Nanobody designs against a Ligilactobacillus salivarius glycosyltransferase

An aspartate in a loop of the target, a glycosyltransferase family A protein from Ligilactobacillus salivarius, is the most distinctive residue of this site: the starting nanobody surrounds it with aromatic rings and arginines. The structures here are computed, and every effect on binding is a prediction rather than a measurement.

Target sequence: MEGKISVIVLAHGDEKELIRCVDRILNQNYKDYELVVVSTYRNLELEEKANNNDLMTLYVRDVDKLEELRAYALNKADGDRVLFVEPNDFLIDE

Starting nanobody: QVQLVESGGGLVQAEGSLRLSCLVSGDIFSRASVGWYRQAPGKQREFVARIWVDGSIRYADSVRGRFTISKDNSKKTLYLQMGSLQPEDTAVYYCRLVKGFEYWGQGTQVTVSS

Computed backbone of the complex, before any changes:
């Protein structure tokens, strides 16, 4: 895989699923990525994770529409490729 | 608390060179991703180049081969060496630091005359 991948998580919905999703990404063996998390609300656990993990950046953007949140996140991502990961995309633990 | 101060901009003729610097206050520089962005009049701010914490570098296609991004952790300074400058490179250049959150400098003007 050539170049940097921007992994985007839009923090919308259940906090527990979101935290689990973020942890799973940060625990990947492959490290040639940046993790961009955009949350609609302030979350102290996410802030702690962002402060402690060099690959993670946290943005808080209080908007109602998912399309605006996606556009904001895309504007913040600088990788060669972008991958959106949904908080509930965890049915198969790979 | 974290402050980013760009310098080195100015007026230069086409095909000329400039070196931009961004001095970062604070202890987070060596553990941060840093980059350059630019905004021409009437346009959106656009990506120019970035160094991630692991040292990997990406350039926008429009500047690849002409610009070189680098940093010096001991001096807490990010650099952009700009060569073969064209009028289309005229913009305010911004320094950006990312460590958990993003931080921006005030920008430095680069003007390339024909």
């Amino acid at each position: 895989m050539e170049g940097k991948i921007s992994v985007i998580v839009l923090a919308h919905g259940d906090e527990k699923e979101l935290i689990r999703c973020v942890d799973r990404i940060l625990n990947q063996n492959y490290k040639d990525y940046e993790l961009v998390v955009v949350s609609t609300y302030r979350n102290l656990e996410l802030e702690e994770k962002a402060n402690n993990n060099d690959l993670m950046t946290l943005y808080v953007r209080d908007v109602d529409k998912l399309e605006e949140l996606r556009a904001y996140a895309l504007n913040k991502a600088d990788g060669d490729r972008v991958l959106f990961v949904e908080p509930n995309d965890f049915l198969i633990d790979e | 608390q974290v402050q980013l101060v760009e310098s080195g901009g100015g007026l230069v003729q086409a095909e000329g060179s400039l070196r931009l610097s961004c001095l970062v206050s604070g202890d987070i520089f060596s553990r941060a991703s840093v980059g350059w962005y630019r905004q021409a009049p009437g346009k959106q701010r656009e990506f120019v180049a970035r160094i991630w914490v692991d040292g990997s570098i990406r350039y926008a296609d429009s500047v690849r081969g002409r610009f070189t991004i680098s940093k010096d952790n001991s001096k807490k300074t990010l650099y952009l060496q700009m060569g073969s400058l064209q009028p289309e490179d005229t913009a305010v250049y911004y320094c950006r630091l990312v460590k958990g959150f993003e931080y921006w400098g005030q920008g430095t003007q680069v003007t390339v005359s024909s």

Numbering runs sequentially along each chain, without an antibody scheme. The aspartate is target D78, and binder Y37, F47, R50, W52, R58 and R96 gather around it. CDR2 also reaches target K4, E34 and D80, while CDR3 lies along the strand holding target T57, L58 and Y59. All edits are in the binder. Each design is compared with the parent sequence, the best so far, which changes only when a design improves on it.

The first design changes W to S at position 52, R to K at position 58 and E to W at position 102. W52 packs against target K4, E34 and D78, R58 pairs with target D80, and E102 pairs with target K76. Predicted binding is far weaker, and no reliable pose emerges. Losing a large ring and a salt bridge could both matter, but the edits cannot be separated.

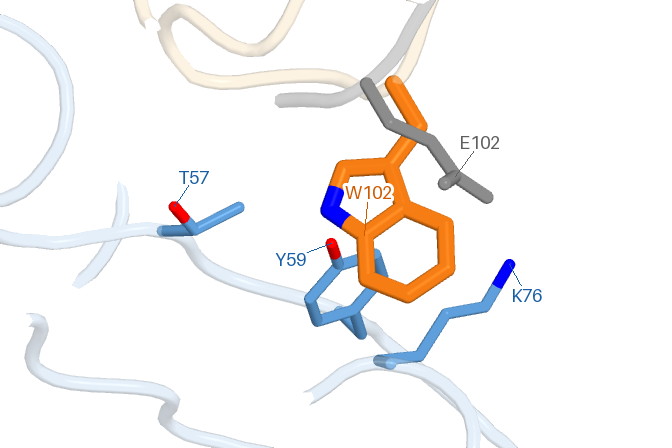
E to W at position 102, overlaid on the parent pose near target T57, Y59 and K76, with the old side chain gray, the new one orange and the target blue. Dashes in these pictures mark polar contacts in a single prediction; some don't hold up in repeat predictions, and the text doesn't count them.

Next come S to Y at position 56 in CDR2 and F to Y at position 101 in CDR3. S56 hydrogen bonds to target K4, and F101 rests on target E47 and L58. This design is predicted to bind better and becomes the parent sequence. Y56 lies against target G3 and K4 and hydrogen bonds to D80, while Y101 only grazes its neighbors. Binder R31 also gains a salt bridge to target D54. The contacts suggest position 56 as the source of the gain.

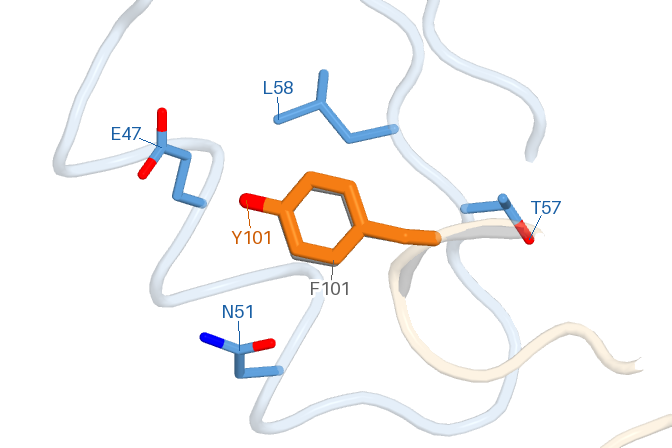
F to Y at position 101, with target E47, N51, T57 and L58.

A single edit, Y to S at position 56, takes away the ring that meets target G3, K4 and D80. The result is expected to be a much weaker binder, with no dependable pose. This isolates the tyrosine's contribution: serine is probably too short to cover that surface and reach D80.

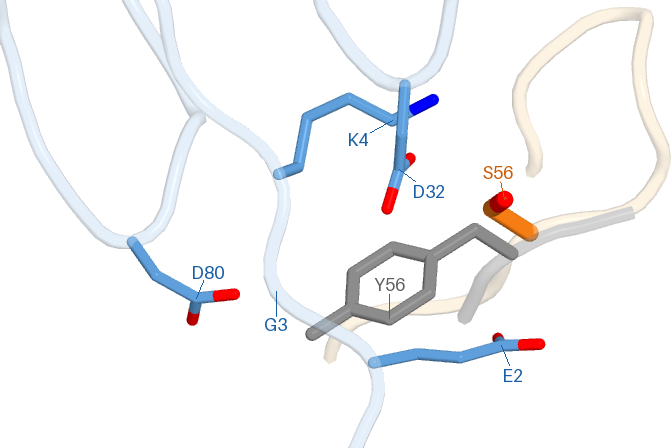
Y to S at position 56, with target E2, G3, K4, D32 and D80.

The other reversal, Y to F at position 101, replaces the ring that skims target E47, N51, T57 and L58. It is expected to enhance affinity and is carried forward. F101 settles back onto E47 and L58, although binder V53 loses its packing on target D54. The leucine and the glutamate's hydrocarbon stem plausibly suit a ring without a polar hydroxyl.

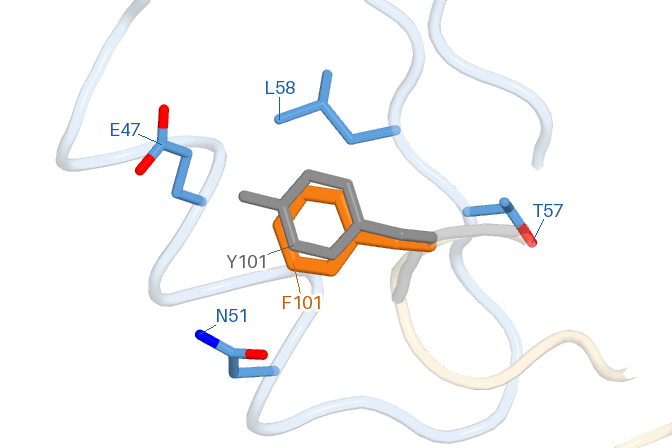
Y to F at position 101, with target E47, N51, T57 and L58.

The following design combines Y to D at position 56, K to L at position 99 and F to D at position 101. The two rings cover the target's G3 and L58 patches, while K99 pairs with target D54 and hydrogen bonds to the N51 backbone. It is predicted to bind far worse and finds no convincing pose. Besides the lost packing and salt bridge, the new aspartates may be repelled by target D80 and E47.

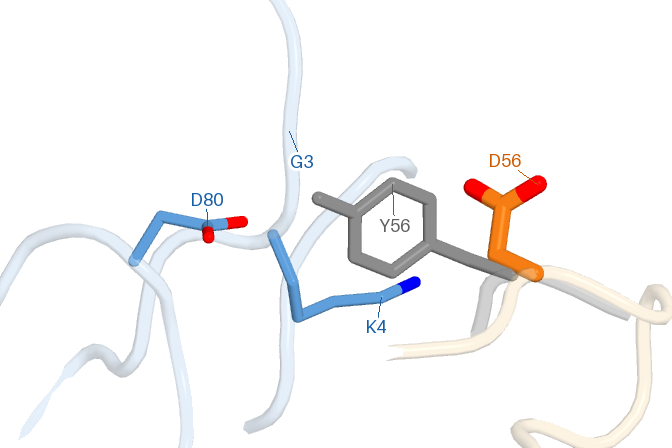
Y to D at position 56, overlaid on the parent pose near target G3, K4 and D80.

Within CDR3, the edits are V to S at position 98, K to Q at position 99 and F to N at position 101. The old residues contact target T57, D54 and N51, and E47 and L58, respectively. Predicted binding is much weaker, and the placement is uncertain. Neutral polar side chains probably cannot replace this mix of nonpolar packing and charge pairing.

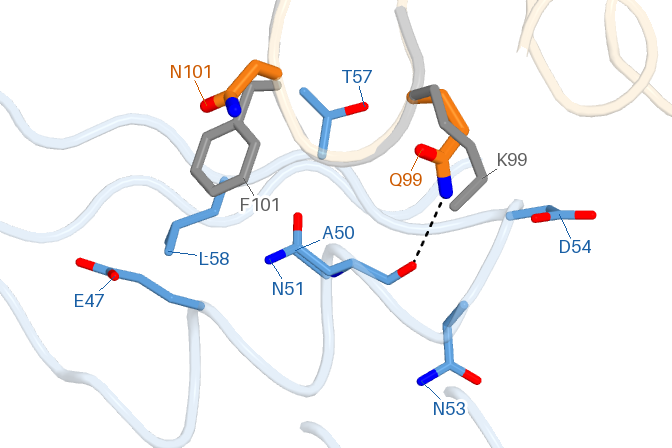
K to Q at position 99 and F to N at position 101, with target E47, A50, N51, D54, T57 and L58.

Another design pairs R to N at position 31 in CDR1 with V to T at position 98. R31 forms a salt bridge with target D54, and V98 sits against target T57. The pair is predicted to bind more tightly, and both edits enter the parent sequence. N31 only brushes D54, while T98, branched like valine, keeps the T57 contact. Binder R96 gains a hydrogen bond to the target K76 backbone, and K99 loses its bond to target N51. The R31 salt bridge appears dispensable, but neither edit can be credited alone.

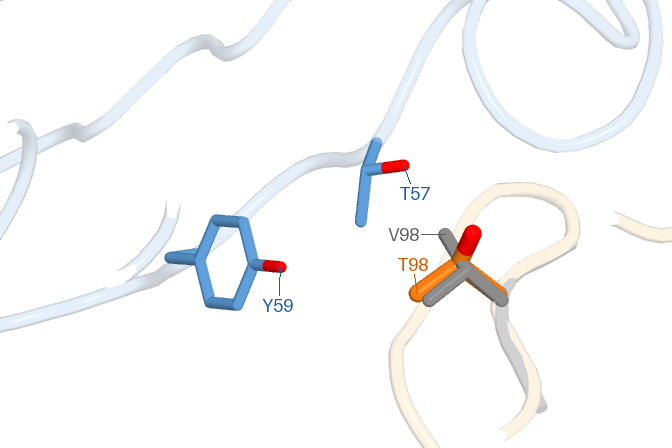
V to T at position 98, with target T57 and Y59.

In CDR2, V to I at position 53 accompanies Y to S at position 56. V53 has packed on target D54 in earlier poses, and Y56 spans target G3, K4 and D80. This combination is expected to reduce affinity sharply. I53 contacts D54, but S56 hardly reaches target M1 and K4, and binder Y37, W52 and R58 each lose a contact. Given the earlier single edit, the missing tyrosine is the likely cause.

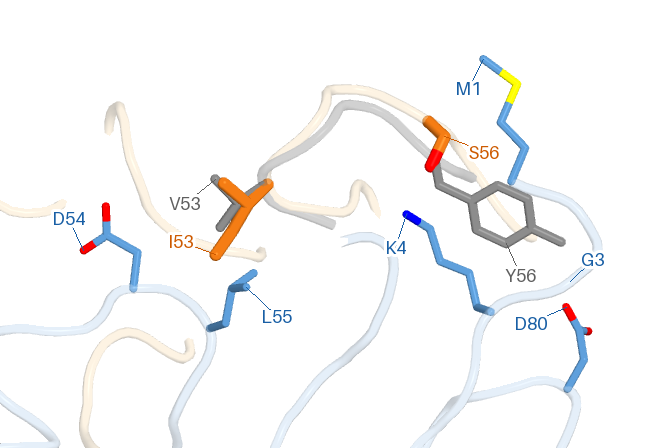
V to I at position 53 and Y to S at position 56, with target M1, G3, K4, D54, L55 and D80.

The next edits are F to R at position 29 and W to F at position 52. F29 has no lasting target contact, whereas W52 packs on target K4, E34, D78 and G79 and hydrogen bonds to E34. Predicted binding is about the same, so neither is kept. R29 stays clear of the target, and F52 still covers K4, E34 and D78. Aromatic packing seems to matter more here than the indole's hydrogen bond.

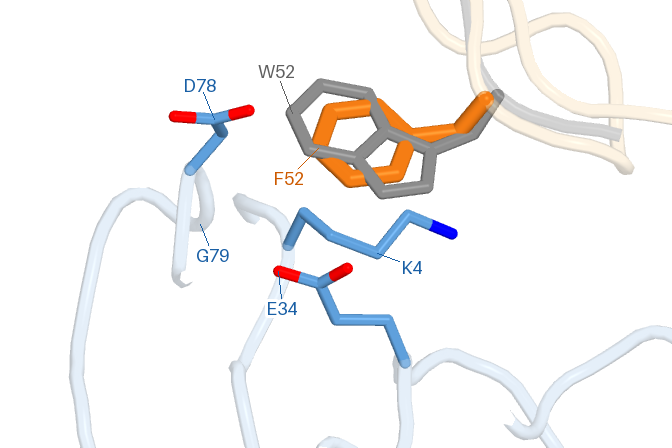
W to F at position 52, with target K4, E34, D78 and G79.

A to S at position 32, which makes no stable target contact, is then combined with Y to S at position 56, which touches target G3, K4 and D80. The design is predicted to bind far more weakly. S32 remains out of contact, and S56 merely grazes target K4 and D32. Binder R58 gains packing on D80, apparently too little to replace the tyrosine.

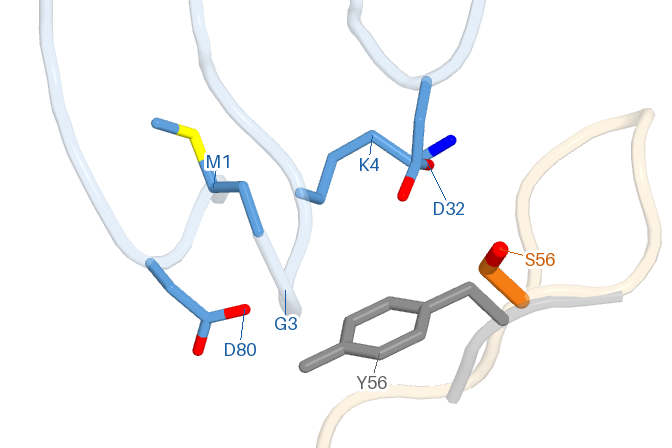
Y to S at position 56, with target M1, G3, K4, D32 and D80.

Two neighbors of target D78 change together: W to T at position 52 and R to Y at position 96. W52 packs on that aspartate, and R96 pairs with it while hydrogen bonding to target Y59 and the K76 backbone. A much weaker binder is expected, and no trustworthy pose is found. Threonine lacks the ring and tyrosine lacks the charge, so either could be responsible.

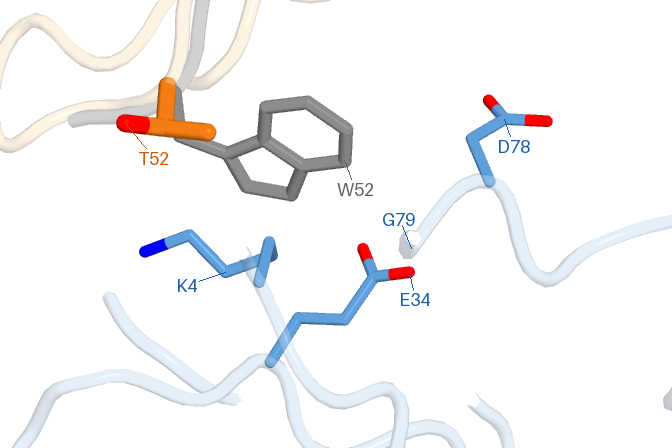
W to T at position 52, overlaid on the parent pose near target K4, E34, D78 and G79.

Earlier residues return with N to R at position 31, Y to S at position 56 and F to Y at position 101. N31 lightly touches target D54, Y56 covers target G3, K4 and D80, and F101 packs on target E47, A50 and L58. This design is predicted to bind much worse. R31 regains its salt bridge, Y101 hydrogen bonds to E47, and binder K99 recovers its bond to target N51, but S56 makes only glancing contact. The added polar bonds seemingly cannot offset the lost ring packing.

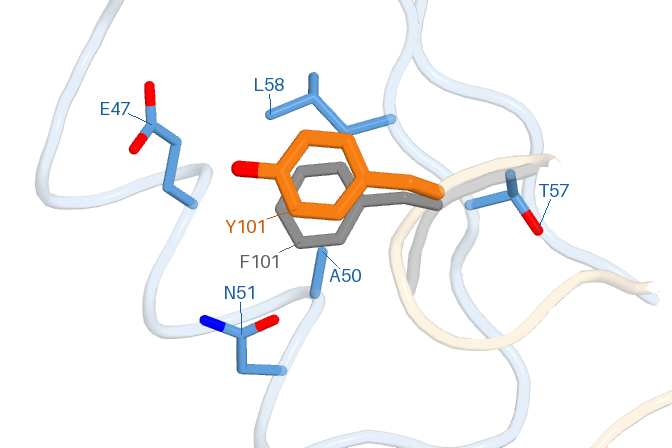
F to Y at position 101, with target E47, A50, N51, T57 and L58.

A to S at position 32 is also tried alone, at a CDR1 site with no persistent target contact. Predicted binding is essentially unchanged, and the edit is dropped. The serine makes no steady contact either, which points to position 56 as the cause when these edits were paired.

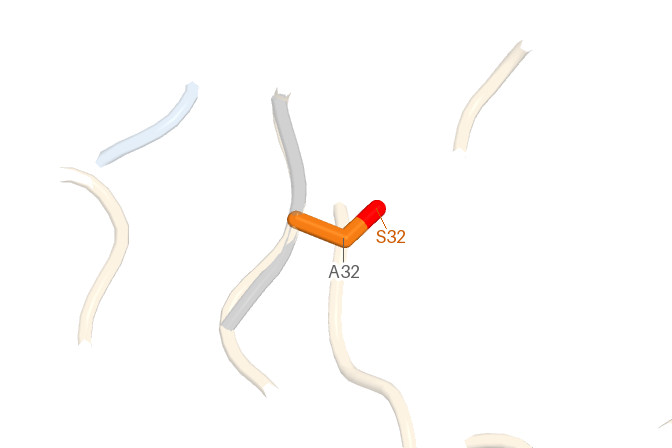
A to S at position 32, with no target residue near enough to draw.

A further design makes S to P at position 30, V to I at position 53 and R to K at position 58. S30 is off the interface, V53 lies by target D54, and R58 pairs with target D80, packs on G79 and hydrogen bonds to the D78 backbone. It is expected to be a stronger binder, and all three edits are kept. P30 stays out of contact, I53 packs on D54, and K58 retains the salt bridge while bonding to the backbones of both D78 and G79. Lysine may fit this loop better, or proline may stiffen CDR1; their shares are unresolved.

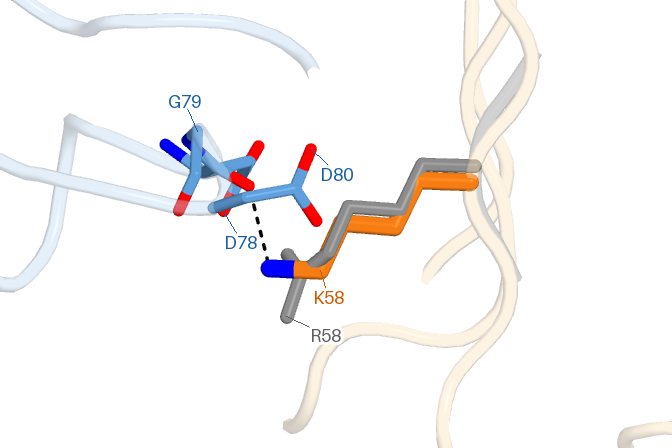
R to K at position 58, with target D78, G79 and D80.

The edits R to S at position 50 and R to G at position 96 follow. Both arginines form salt bridges with target D78, and framework-adjacent R50 of CDR2 also pairs with target E34. They are expected to reduce affinity greatly, and the model yields no credible pose. D78 is probably left without the positive charges that offset the cost of burying it.

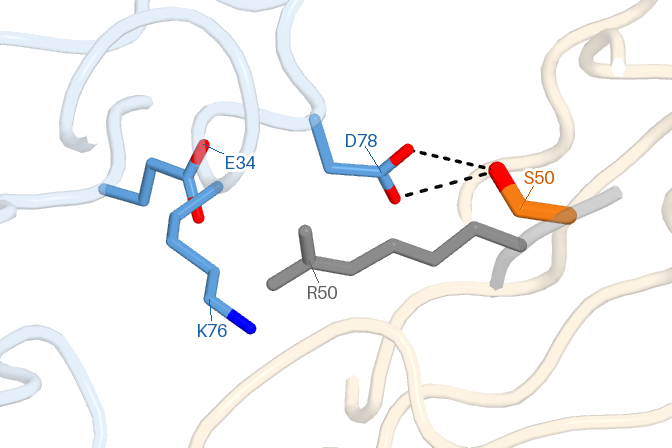
R to S at position 50, with target E34, K76 and D78.

Back in CDR3, K to L at position 99 joins G to Y at position 100. K99 pairs with target D54, and G100 makes backbone hydrogen bonds with target M56 and L58. Predicted binding is far weaker, with no well-defined pose. Leucine cannot pair with the aspartate, and a bulky side chain in place of glycine may disrupt the backbone pairing.

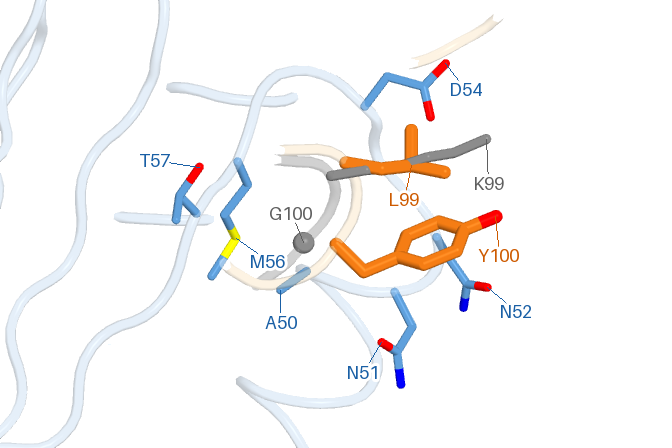
K to L at position 99 and G to Y at position 100, with target A50, N51, D54, M56 and T57.

K to L at position 99 is also combined with E to S at position 102. K99 pairs with target D54, while E102 pairs with target K76 and packs on Y59. The design is predicted to bind much more weakly, again without a reliable pose. Removing salt bridges on both sides of the backbone pairing plausibly unseats CDR3, though neither loss is tested alone.

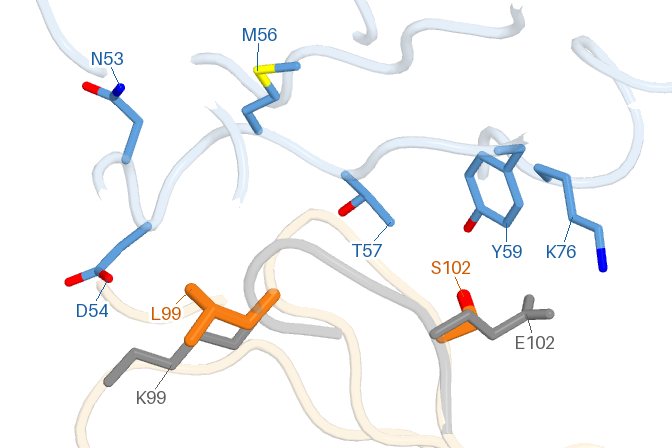
K to L at position 99 and E to S at position 102, overlaid on the parent pose near target D54, M56, T57, Y59 and K76.

The best design overall is the parent sequence carrying P30, N31, I53, Y56, K58 and T98. It is predicted to bind far better than the starting nanobody, with a confidently modelled interface.

Final sequence: QVQLVESGGGLVQAEGSLRLSCLVSGDIFPNASVGWYRQAPGKQREFVARIWIDGYIKYADSVRGRFTISKDNSKKTLYLQMGSLQPEDTAVYYCRLTKGFEYWGQGTQVTVSS

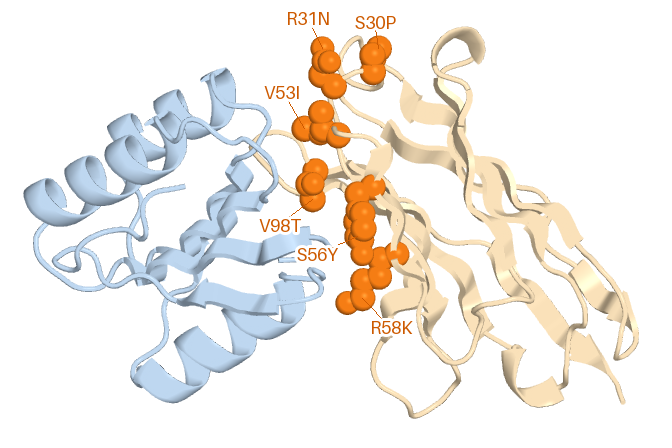
The final complex, with the target pale blue, the binder pale orange and side chains that differ from the start as orange spheres.

The predictions most clearly favor tyrosine at binder position 56, across target G3, K4 and D80, and phenylalanine over tyrosine at position 101, against target E47 and L58. Around target D78, they favor arginines at positions 50 and 96, an aromatic ring at 52, and a positive charge at 58, where the best design has lysine. Along the target strand, they favor a small branched residue at 98, glycine at 100, and K99 and E102 to pair with target D54 and K76. Apart from positions 56 and 101, these preferences rest on combined edits. CDR1 appears tolerant of change. The predictions argue against replacing the interface rings with small polar or acidic residues, stripping the charge partners from D78 or CDR3, and adding bulk at position 100.